# Substitutions in a minibinder against a Corynebacterium cobalamin ABC transporter

The binder covers a surface of the Corynebacterium cobalamin ABC transporter that is built mostly from loops, with aromatic rings set among acidic and small polar side chains. All structures and binding effects described here come from computational prediction rather than measurement.

Target sequence: MKRNAVLAGLAAFALILSGCSPSAEDSTDSSAAAERIVSLSPTATETLYEIGAGNQVVAVDSNSNVPTDAPRRDFSGFKPNPEAVLAENPDLVIASDDTNGLGEALDAVGVKLLLLPAATSFEDAYQQVEKIGEATGHRKESQQVVEEMRTGISKAVQEVPEKIRNSGLSYFHEADPSLYSAGGGTFIGQAYGLLGLKSIAGDSADYPQLSNEAVIAANPDFIFLADHGSAGGVTPEAVSARPGWNEIDAVKSNRIEPLDPDLASRWGPRLPELIRSIATVLKAYQPAHA

Starting binder, a helical design of 89 residues: MTFEEAKKKLEDELKKIGDYGGAAAKMRFVVALKEFFKEISEINKKHKEEILEEQDKKAEELKKIDDIKERLKEIDKLVDEVKKKYFGE

Structure prediction before any mutation:
Amino acid sequence: MKRNAVLAGLAAFALILSGCSPSAEDSTDSSAAAERIVSLSPTATETLYEIGAGNQVVAVDSNSNVPTDAPRRDFSGFKPNPEAVLAENPDLVIASDDTNGLGEALDAVGVKLLLLPAATSFEDAYQQVEKIGEATGHRKESQQVVEEMRTGISKAVQEVPEKIRNSGLSYFHEADPSLYSAGGGTFIGQAYGLLGLKSIAGDSADYPQLSNEAVIAANPDFIFLADHGSAGGVTPEAVSARPGWNEIDAVKSNRIEPLDPDLASRWGPRLPELIRSIATVLKAYQPAHA
Amino acid sequence: MTFEEAKKKLEDELKKIGDYGGAAAKMRFVVALKEFFKEISEINKKHKEEILEEQDKKAEELKKIDDIKERLKEIDKLVDEVKKKYFGE
């Protein structure tokens, strides 16, 4: 490099230049960001757009419905077709699972796979946002999004009166019409736990199946429907009509609350919205007269 | 409905397990498997009771598999075994 052609903004690069070959700037620096991203995870899709990487996204899976203008393909996020994914010419693929030979196919042609499994804690969810920021050249924006998530969650929790949060109120989370629920140690269970709620399914990190009799006997204060609008027509009215369910306090008091299934199954930047939706239900709670 | 149609329906249900992971995905696999067994029990009514009893046994075995790749392999193996046992010859 001949420094005479160098700009004042030298850094070491002043030593770069216009001869026949020598001074191309090296594109392999630590800020080398993906330019063509395929997202196979709806949570990752929401994050990509929230941190400002949306113009780098060339395709998303069929379940990626937020934002509505994301370039959706008929891709399975769970059982992808690697050839169809590679036809998009990506330099980064983000997925929650490495299935159907995806990782091997991407490695064979030098395409990066960023594997971000379903979060097991809120801290894990925050770290995933930051990992996407790093891979996309939006580290600063991703840190701001994490701070907004932390603040929004904290605010939503604090808006519920402490008396209600300390009452030990119980819930049944209906993950499926066959009465699969969520233990308190699951990701969604931890969300309820921030608001002081106790799962009738116990404290494990599992999704146990409950019998009708078990739900009735547990007599939850709230019923949350994460399967609202699924095949089979799960609605508060249908739940109220289940044999024996009219004896449940949540049914008697009309505390059967649909959750947005997307919010209930994702661990991305809309987590504050999930917490706010549950908090709104709790703020409306009317304790029995003393 | 045929066995191959029930098999295709199972495969289509597994494709919908896109945004589930960990314990939630395991639950979705068990639900899909039980529905498959229910459907094939209606196709082969001669062995309906036996098929539904096997459903319960296989659902419990699937719950013990934490690795998602291994669960997929186990389901594929099970579909082949059920075809041979109840729909072969």

In the starting model, binder helix 2 lays Ala23, Ala24, Met27 and Val31 across target Tyr207 and Tyr180, while its Arg28 and Lys34 reach target Asp176 and Gln209. Binder Ile17, Phe29, Ile68 and Leu72 gather around target Phe78. Each candidate is built from and compared with the working design, meaning the best design so far.

## The binder loop and the start of helix 2

Following D19R and I68L, the complex is predicted to be far less stable. Binder Asp19, in the loop before helix 2, originally rests against target Pro42, and Ile68 in helix 4 contacts target Phe78 and Asp97. The candidate has no reliable pose, and the effect of the charge reversal cannot be separated from that of the altered branching.

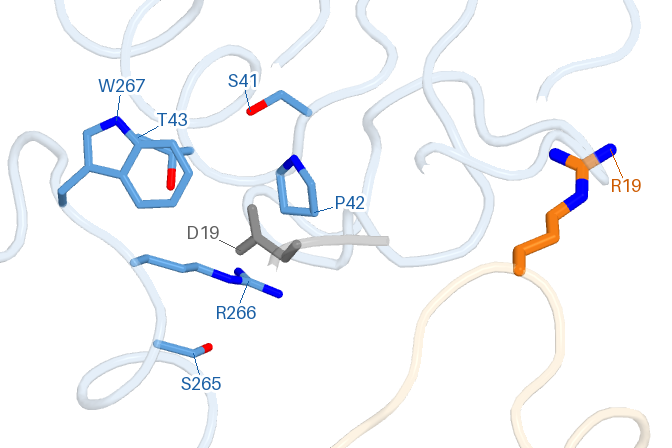
D19R is overlaid on the earlier pose near target Ser41, Pro42 and Trp267, with the old side chain gray, the new one orange and target residues blue. Here and below, any dashes link polar atoms that lie close in one sampled model; the discussion ignores those that don't recur across predictions.

Against the working design, A23R likely loses on predicted binding, and by a wide margin. Binder Ala23 sits against the ring of target Tyr207, whereas the arginine candidate cannot be placed with confidence. A long, charged side chain may not fit where a methyl group does.

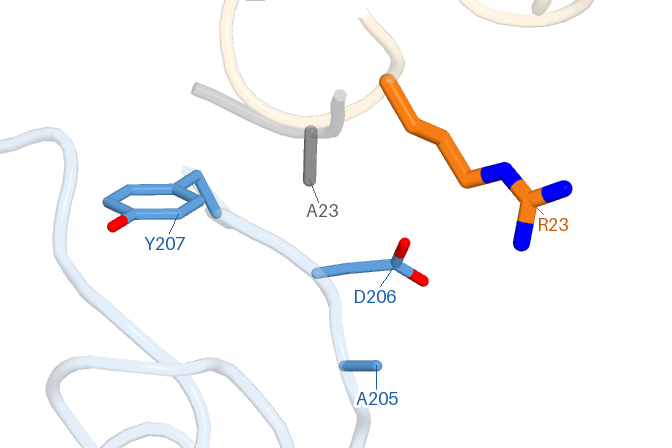
A23R is overlaid on the earlier pose beside target Ala205, Asp206 and Tyr207.

In terms of computed binding, M27L is a large step backward. Binder Met27 spans target Tyr180 and Tyr207, and with leucine the binding geometry becomes uncertain. The flexible, unbranched methionine plausibly follows the two rings better than a branched side chain can.

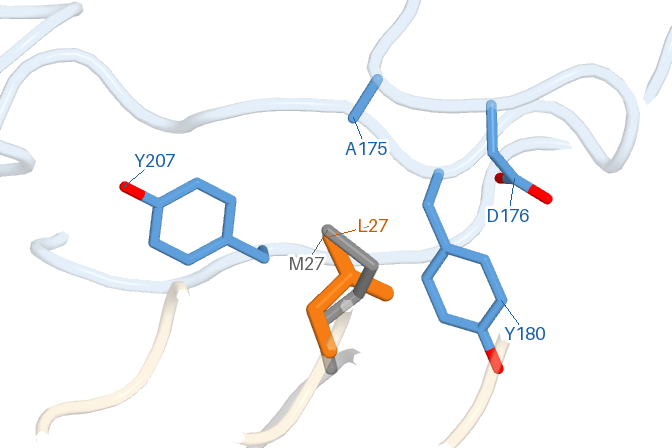
M27L is shown with target Asp176, Tyr180 and Tyr207.

With D19G, the binder is expected to bind much less avidly. Glycine removes the loop side chain that meets target Pro42, and no dependable pose emerges. Lost contact and added backbone freedom could both contribute.

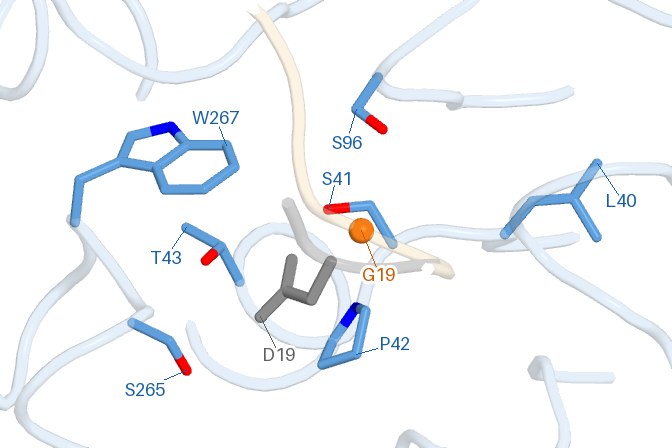
D19G is shown with target Ser41, Pro42, Thr43 and Trp267.

Swapping in I17V is predicted to leave a weaker binder. Ile17 in the binder loop leans on target Phe78, and valine, one carbon shorter, may cover that ring less well, although its placement is too uncertain to confirm this. The starting sequence remains the working design.

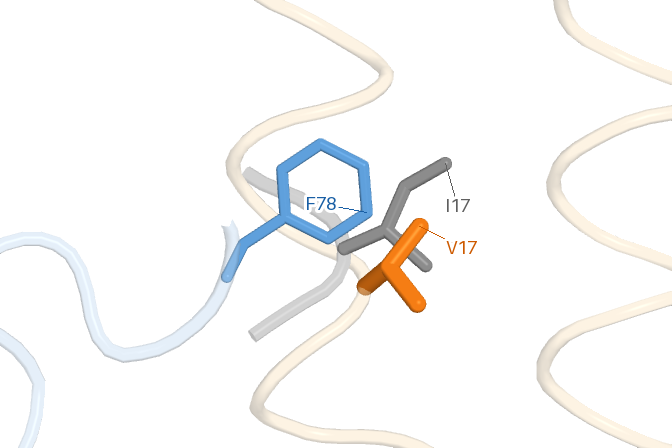
I17V is shown beside target Phe78.

## Helix 1 and the tyrosine patch

Following K15W, the modelled complex is more stable. Lys15 in binder helix 1 only grazes target Ser76 and Phe78. Tryptophan lies along target Asp74, Phe75 and Ser76 and hydrogen-bonds to target Ser62. The indole probably suits this loop surface because it combines a broad, flat face with a hydrogen-bond donor. K15W joins the working design.

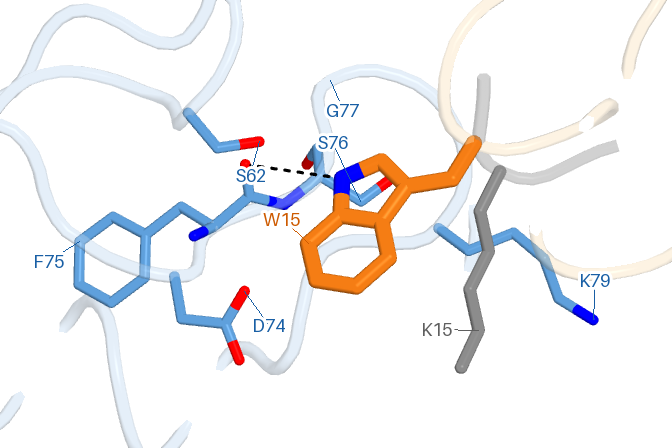
K15W is shown with target Ser62, Asp74, Phe75 and Ser76.

Against this new working design, M27L is predicted to lose heavily on binding. The contacts of binder Met27 with target Tyr180 and Tyr207 again give way to an unresolved pose, so the added tryptophan apparently cannot compensate.

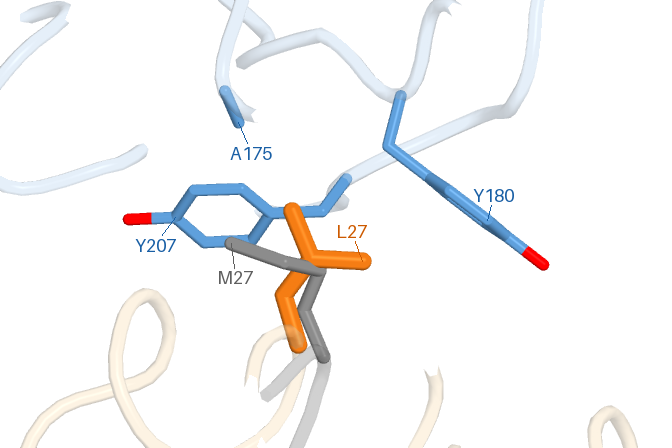
M27L is shown with target Ala175, Tyr180 and Tyr207.

## Charged positions and the interface rim

For V30L together with D76H, computed binding takes a large step backward. Binder position 30 in helix 2 skims target Tyr180 before and after, as position 76 in helix 4 does target Lys79. Elsewhere, binder Glu11 gains a salt bridge to that lysine, but binder Lys34 loses its hydrogen bonds to target Tyr180 and Gln209, and binder Leu72 leaves target Thr99. These indirect losses may explain the result, though neither substitution can be singled out.

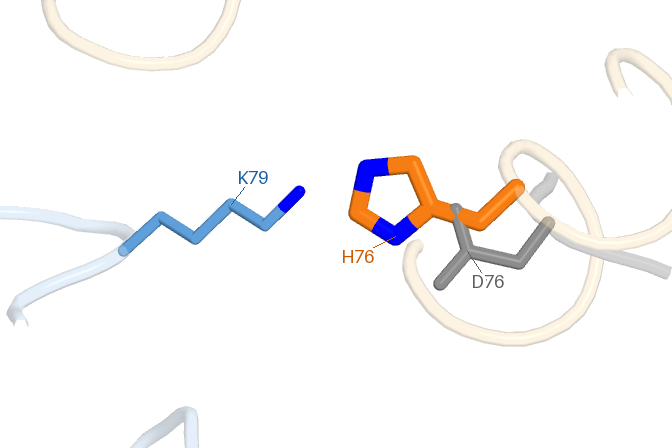
D76H is shown beside target Lys79.

With R28F and K63Y, the model suggests that the binder may well bind less avidly. Binder Arg28 forms a salt bridge with target Asp176 and a hydrogen bond to the backbone of target Ala175, while phenylalanine offers only nonpolar contact with that alanine. In binder helix 3, Lys63 has no lasting partner, and tyrosine merely brushes target Asp206 and Tyr207. Loss of the charge pair is a plausible cause, but it is not tested alone.

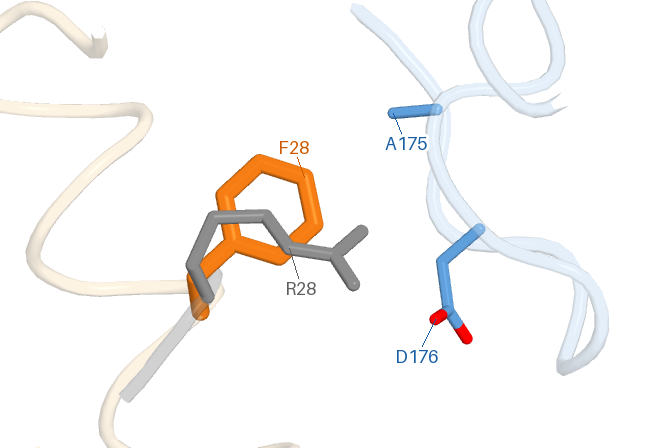
R28F is shown with target Ala175 and Asp176.

Swapping in K16E and K63R is expected to give a much weaker binder. Binder Lys16 in helix 1 makes only glancing contact with target Asn63, and binder Lys63 makes none consistently. The candidate has no trustworthy pose, and these sparse contacts do not explain the loss.

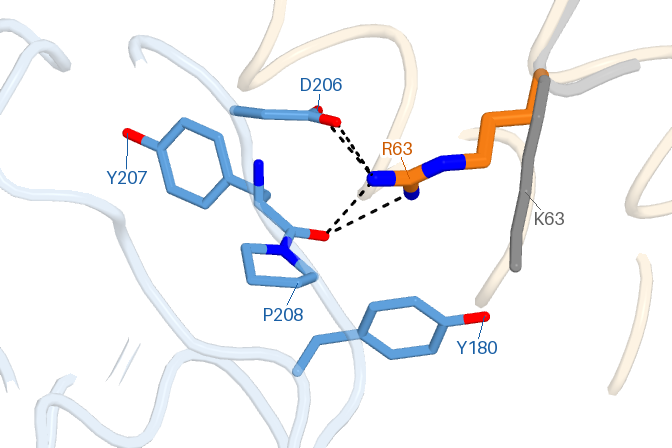
K63R is shown with target Tyr180, Asp206, Tyr207 and Pro208.

Following E35R and K69N, the complex is predicted to be more stable. Glu35 in binder helix 2 does not steadily engage the target, whereas arginine forms a salt bridge with target Asp176. In binder helix 4, Asn69 keeps the lysine's hydrogen bond to the backbone of target Asp98 and shifts its packing from that residue to target Thr99. Better charge complementarity may contribute, but the gain belongs to the pair, and both are carried forward.

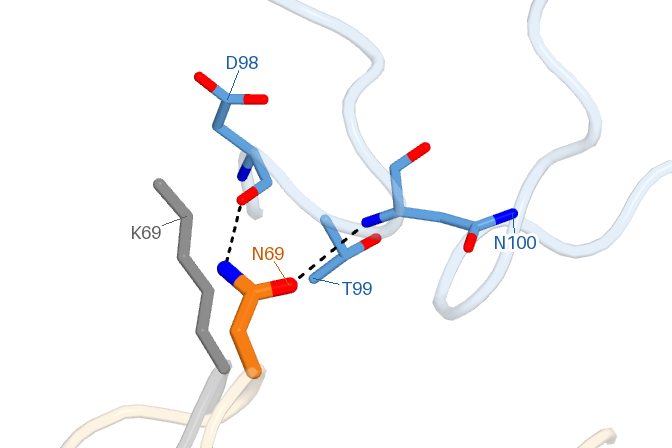
K69N is shown with target Asp98, Thr99 and Asn100.

## Helix 2, its preceding loop and the salt bridges

Against the updated working design, M27L likely loses on modelled binding. This time leucine is placed against target Tyr180 and Tyr207, like methionine, but binder Lys34 loses its hydrogen bond to target Gln209. The branched side chain may change how the helix seats.

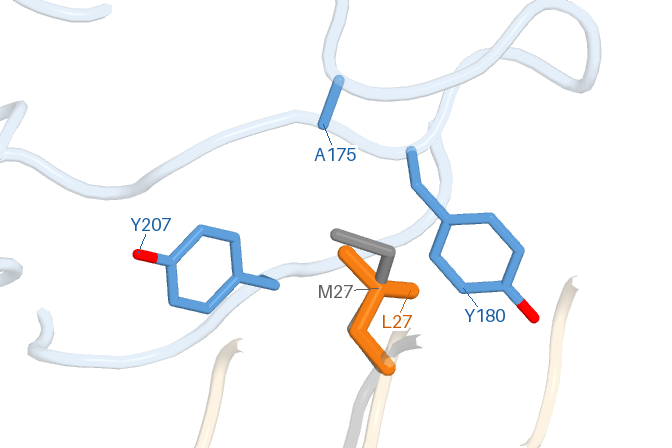
M27L is shown beside target Tyr180, Tyr207 and Ala175.

In terms of predicted binding, G22A is a step backward. Both glycine and alanine at this binder loop position lightly touch target Ala118, yet binder Trp15 loses its hydrogen bond to target Ser62. Glycine may permit a loop shape that helps position helix 1.

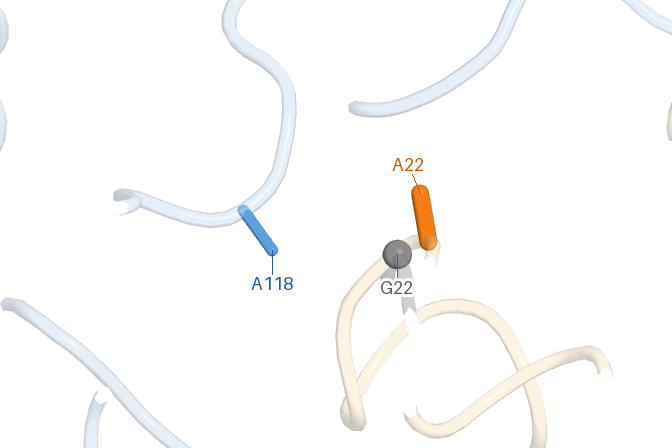
G22A is shown beside target Ala118.

With Y20F, the binder is expected to bind about as avidly as before. Either ring at this binder loop position rests on target Ser265, suggesting that the hydroxyl adds little. The working design keeps Tyr20.

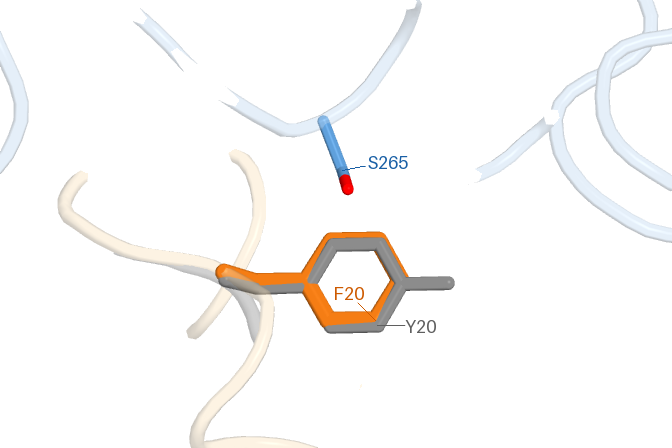
Y20F is shown beside target Ser265.

Swapping in R35K and D76E is predicted to leave a roughly equal binder. Binder Lys35 retains only slight contact with target Asp176 in place of the arginine's salt bridge, while binder Glu76 pairs with target Lys79 just as aspartate does. The bridge from position 35 may therefore be dispensable, or the two changes may offset each other. Neither is adopted.

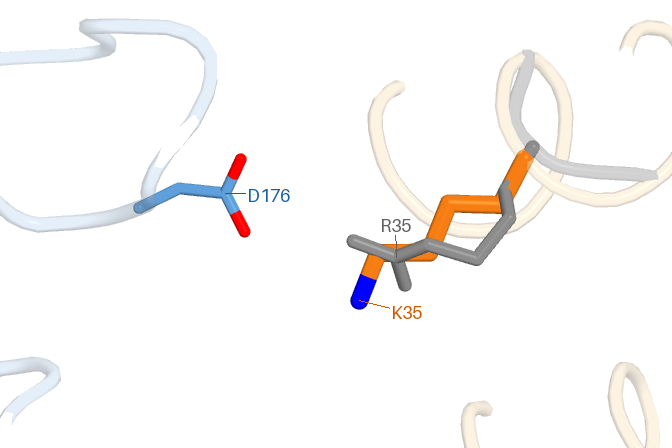
R35K is shown beside target Asp176.

Following A24L, the computed complex is more stable. Ala24 in binder helix 2 contacts target Tyr207, and leucine keeps that contact while extending to target Ser265. The larger nonpolar side chain probably fills space that alanine leaves open. A24L enters the working design.

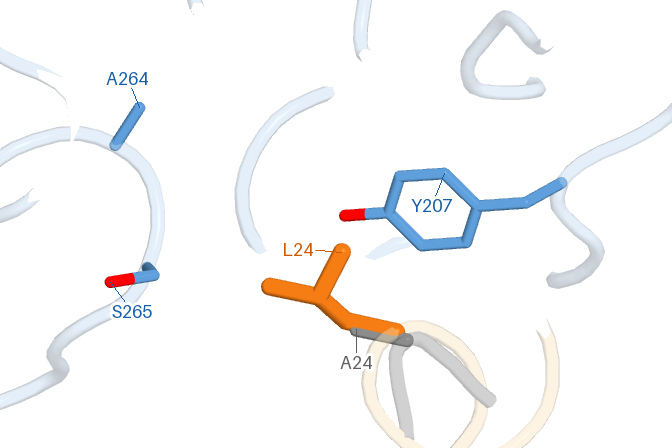
A24L is shown with target Tyr207, Ala264 and Ser265.

Against that design, M27I likely loses a great deal of predicted binding. Isoleucine still meets target Tyr180 and Tyr207, but binder Leu24 loses contact with target Ser265, and binder Lys34 no longer hydrogen-bonds to target Tyr180 or Gln209. As with leucine, branching may disturb the fit of the surrounding helix. The binder keeps Met27.

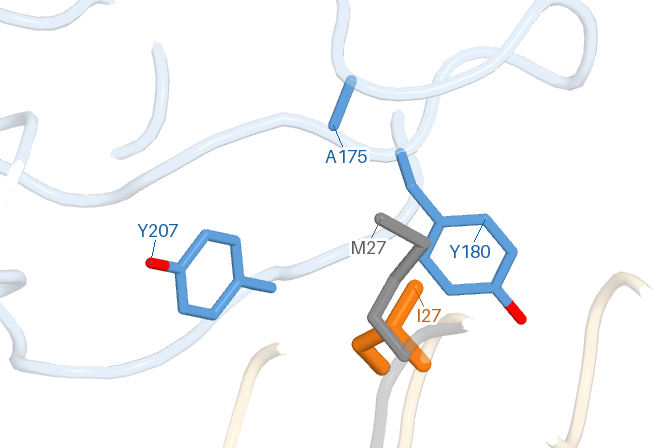
M27I is shown with target Ala175, Tyr180 and Tyr207.

## The whole interface

The best design carries K15W, A24L, E35R and K69N, and is predicted to bind far better than the starting design.

Final sequence: MTFEEAKKKLEDELWKIGDYGGALAKMRFVVALKRFFKEISEINKKHKEEILEEQDKKAEELKKIDDINERLKEIDKLVDEVKKKYFGE

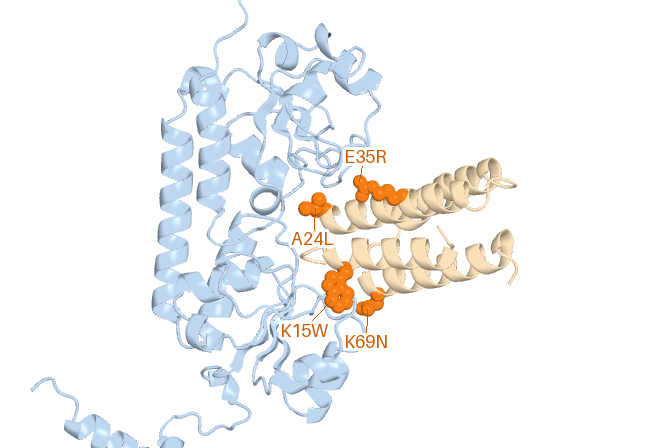
The final complex is shown with the target pale blue, the binder pale orange and the side chains that differ from the start as orange spheres.

The predictions favor a closely fitted nonpolar face on binder helix 2 over target Tyr180 and Tyr207: small alanine at 23, larger leucine at 24, unbranched methionine at 27 and valine at 31. Basic binder residues suit the adjoining polar surface, with Lys34 hydrogen-bonding to target Tyr180 and Gln209, and arginines at 28 and 35 near target Asp176, although the arginines are assessed only in paired substitutions.

Across the other target loops, the favored binder has tryptophan at 15, isoleucine at 17, an aromatic ring at 20 and glycine at 22. It also keeps Asp19, which in the final model hydrogen-bonds to target Ser41 and Thr43. Binder Leu14, Tyr20 and Leu72 cover target Phe78, while binder Asn69 bonds to the backbone of target Asp98 and an acidic side chain at binder position 76 pairs with target Lys79.

In the binder, the predictions argue against leucine or isoleucine at 27, arginine at 23, a shorter side chain at 17, and replacing Asp19 or Gly22. Even a conservative substitution that keeps its own contacts can weaken predicted binding when hydrogen bonds elsewhere in the interface are lost.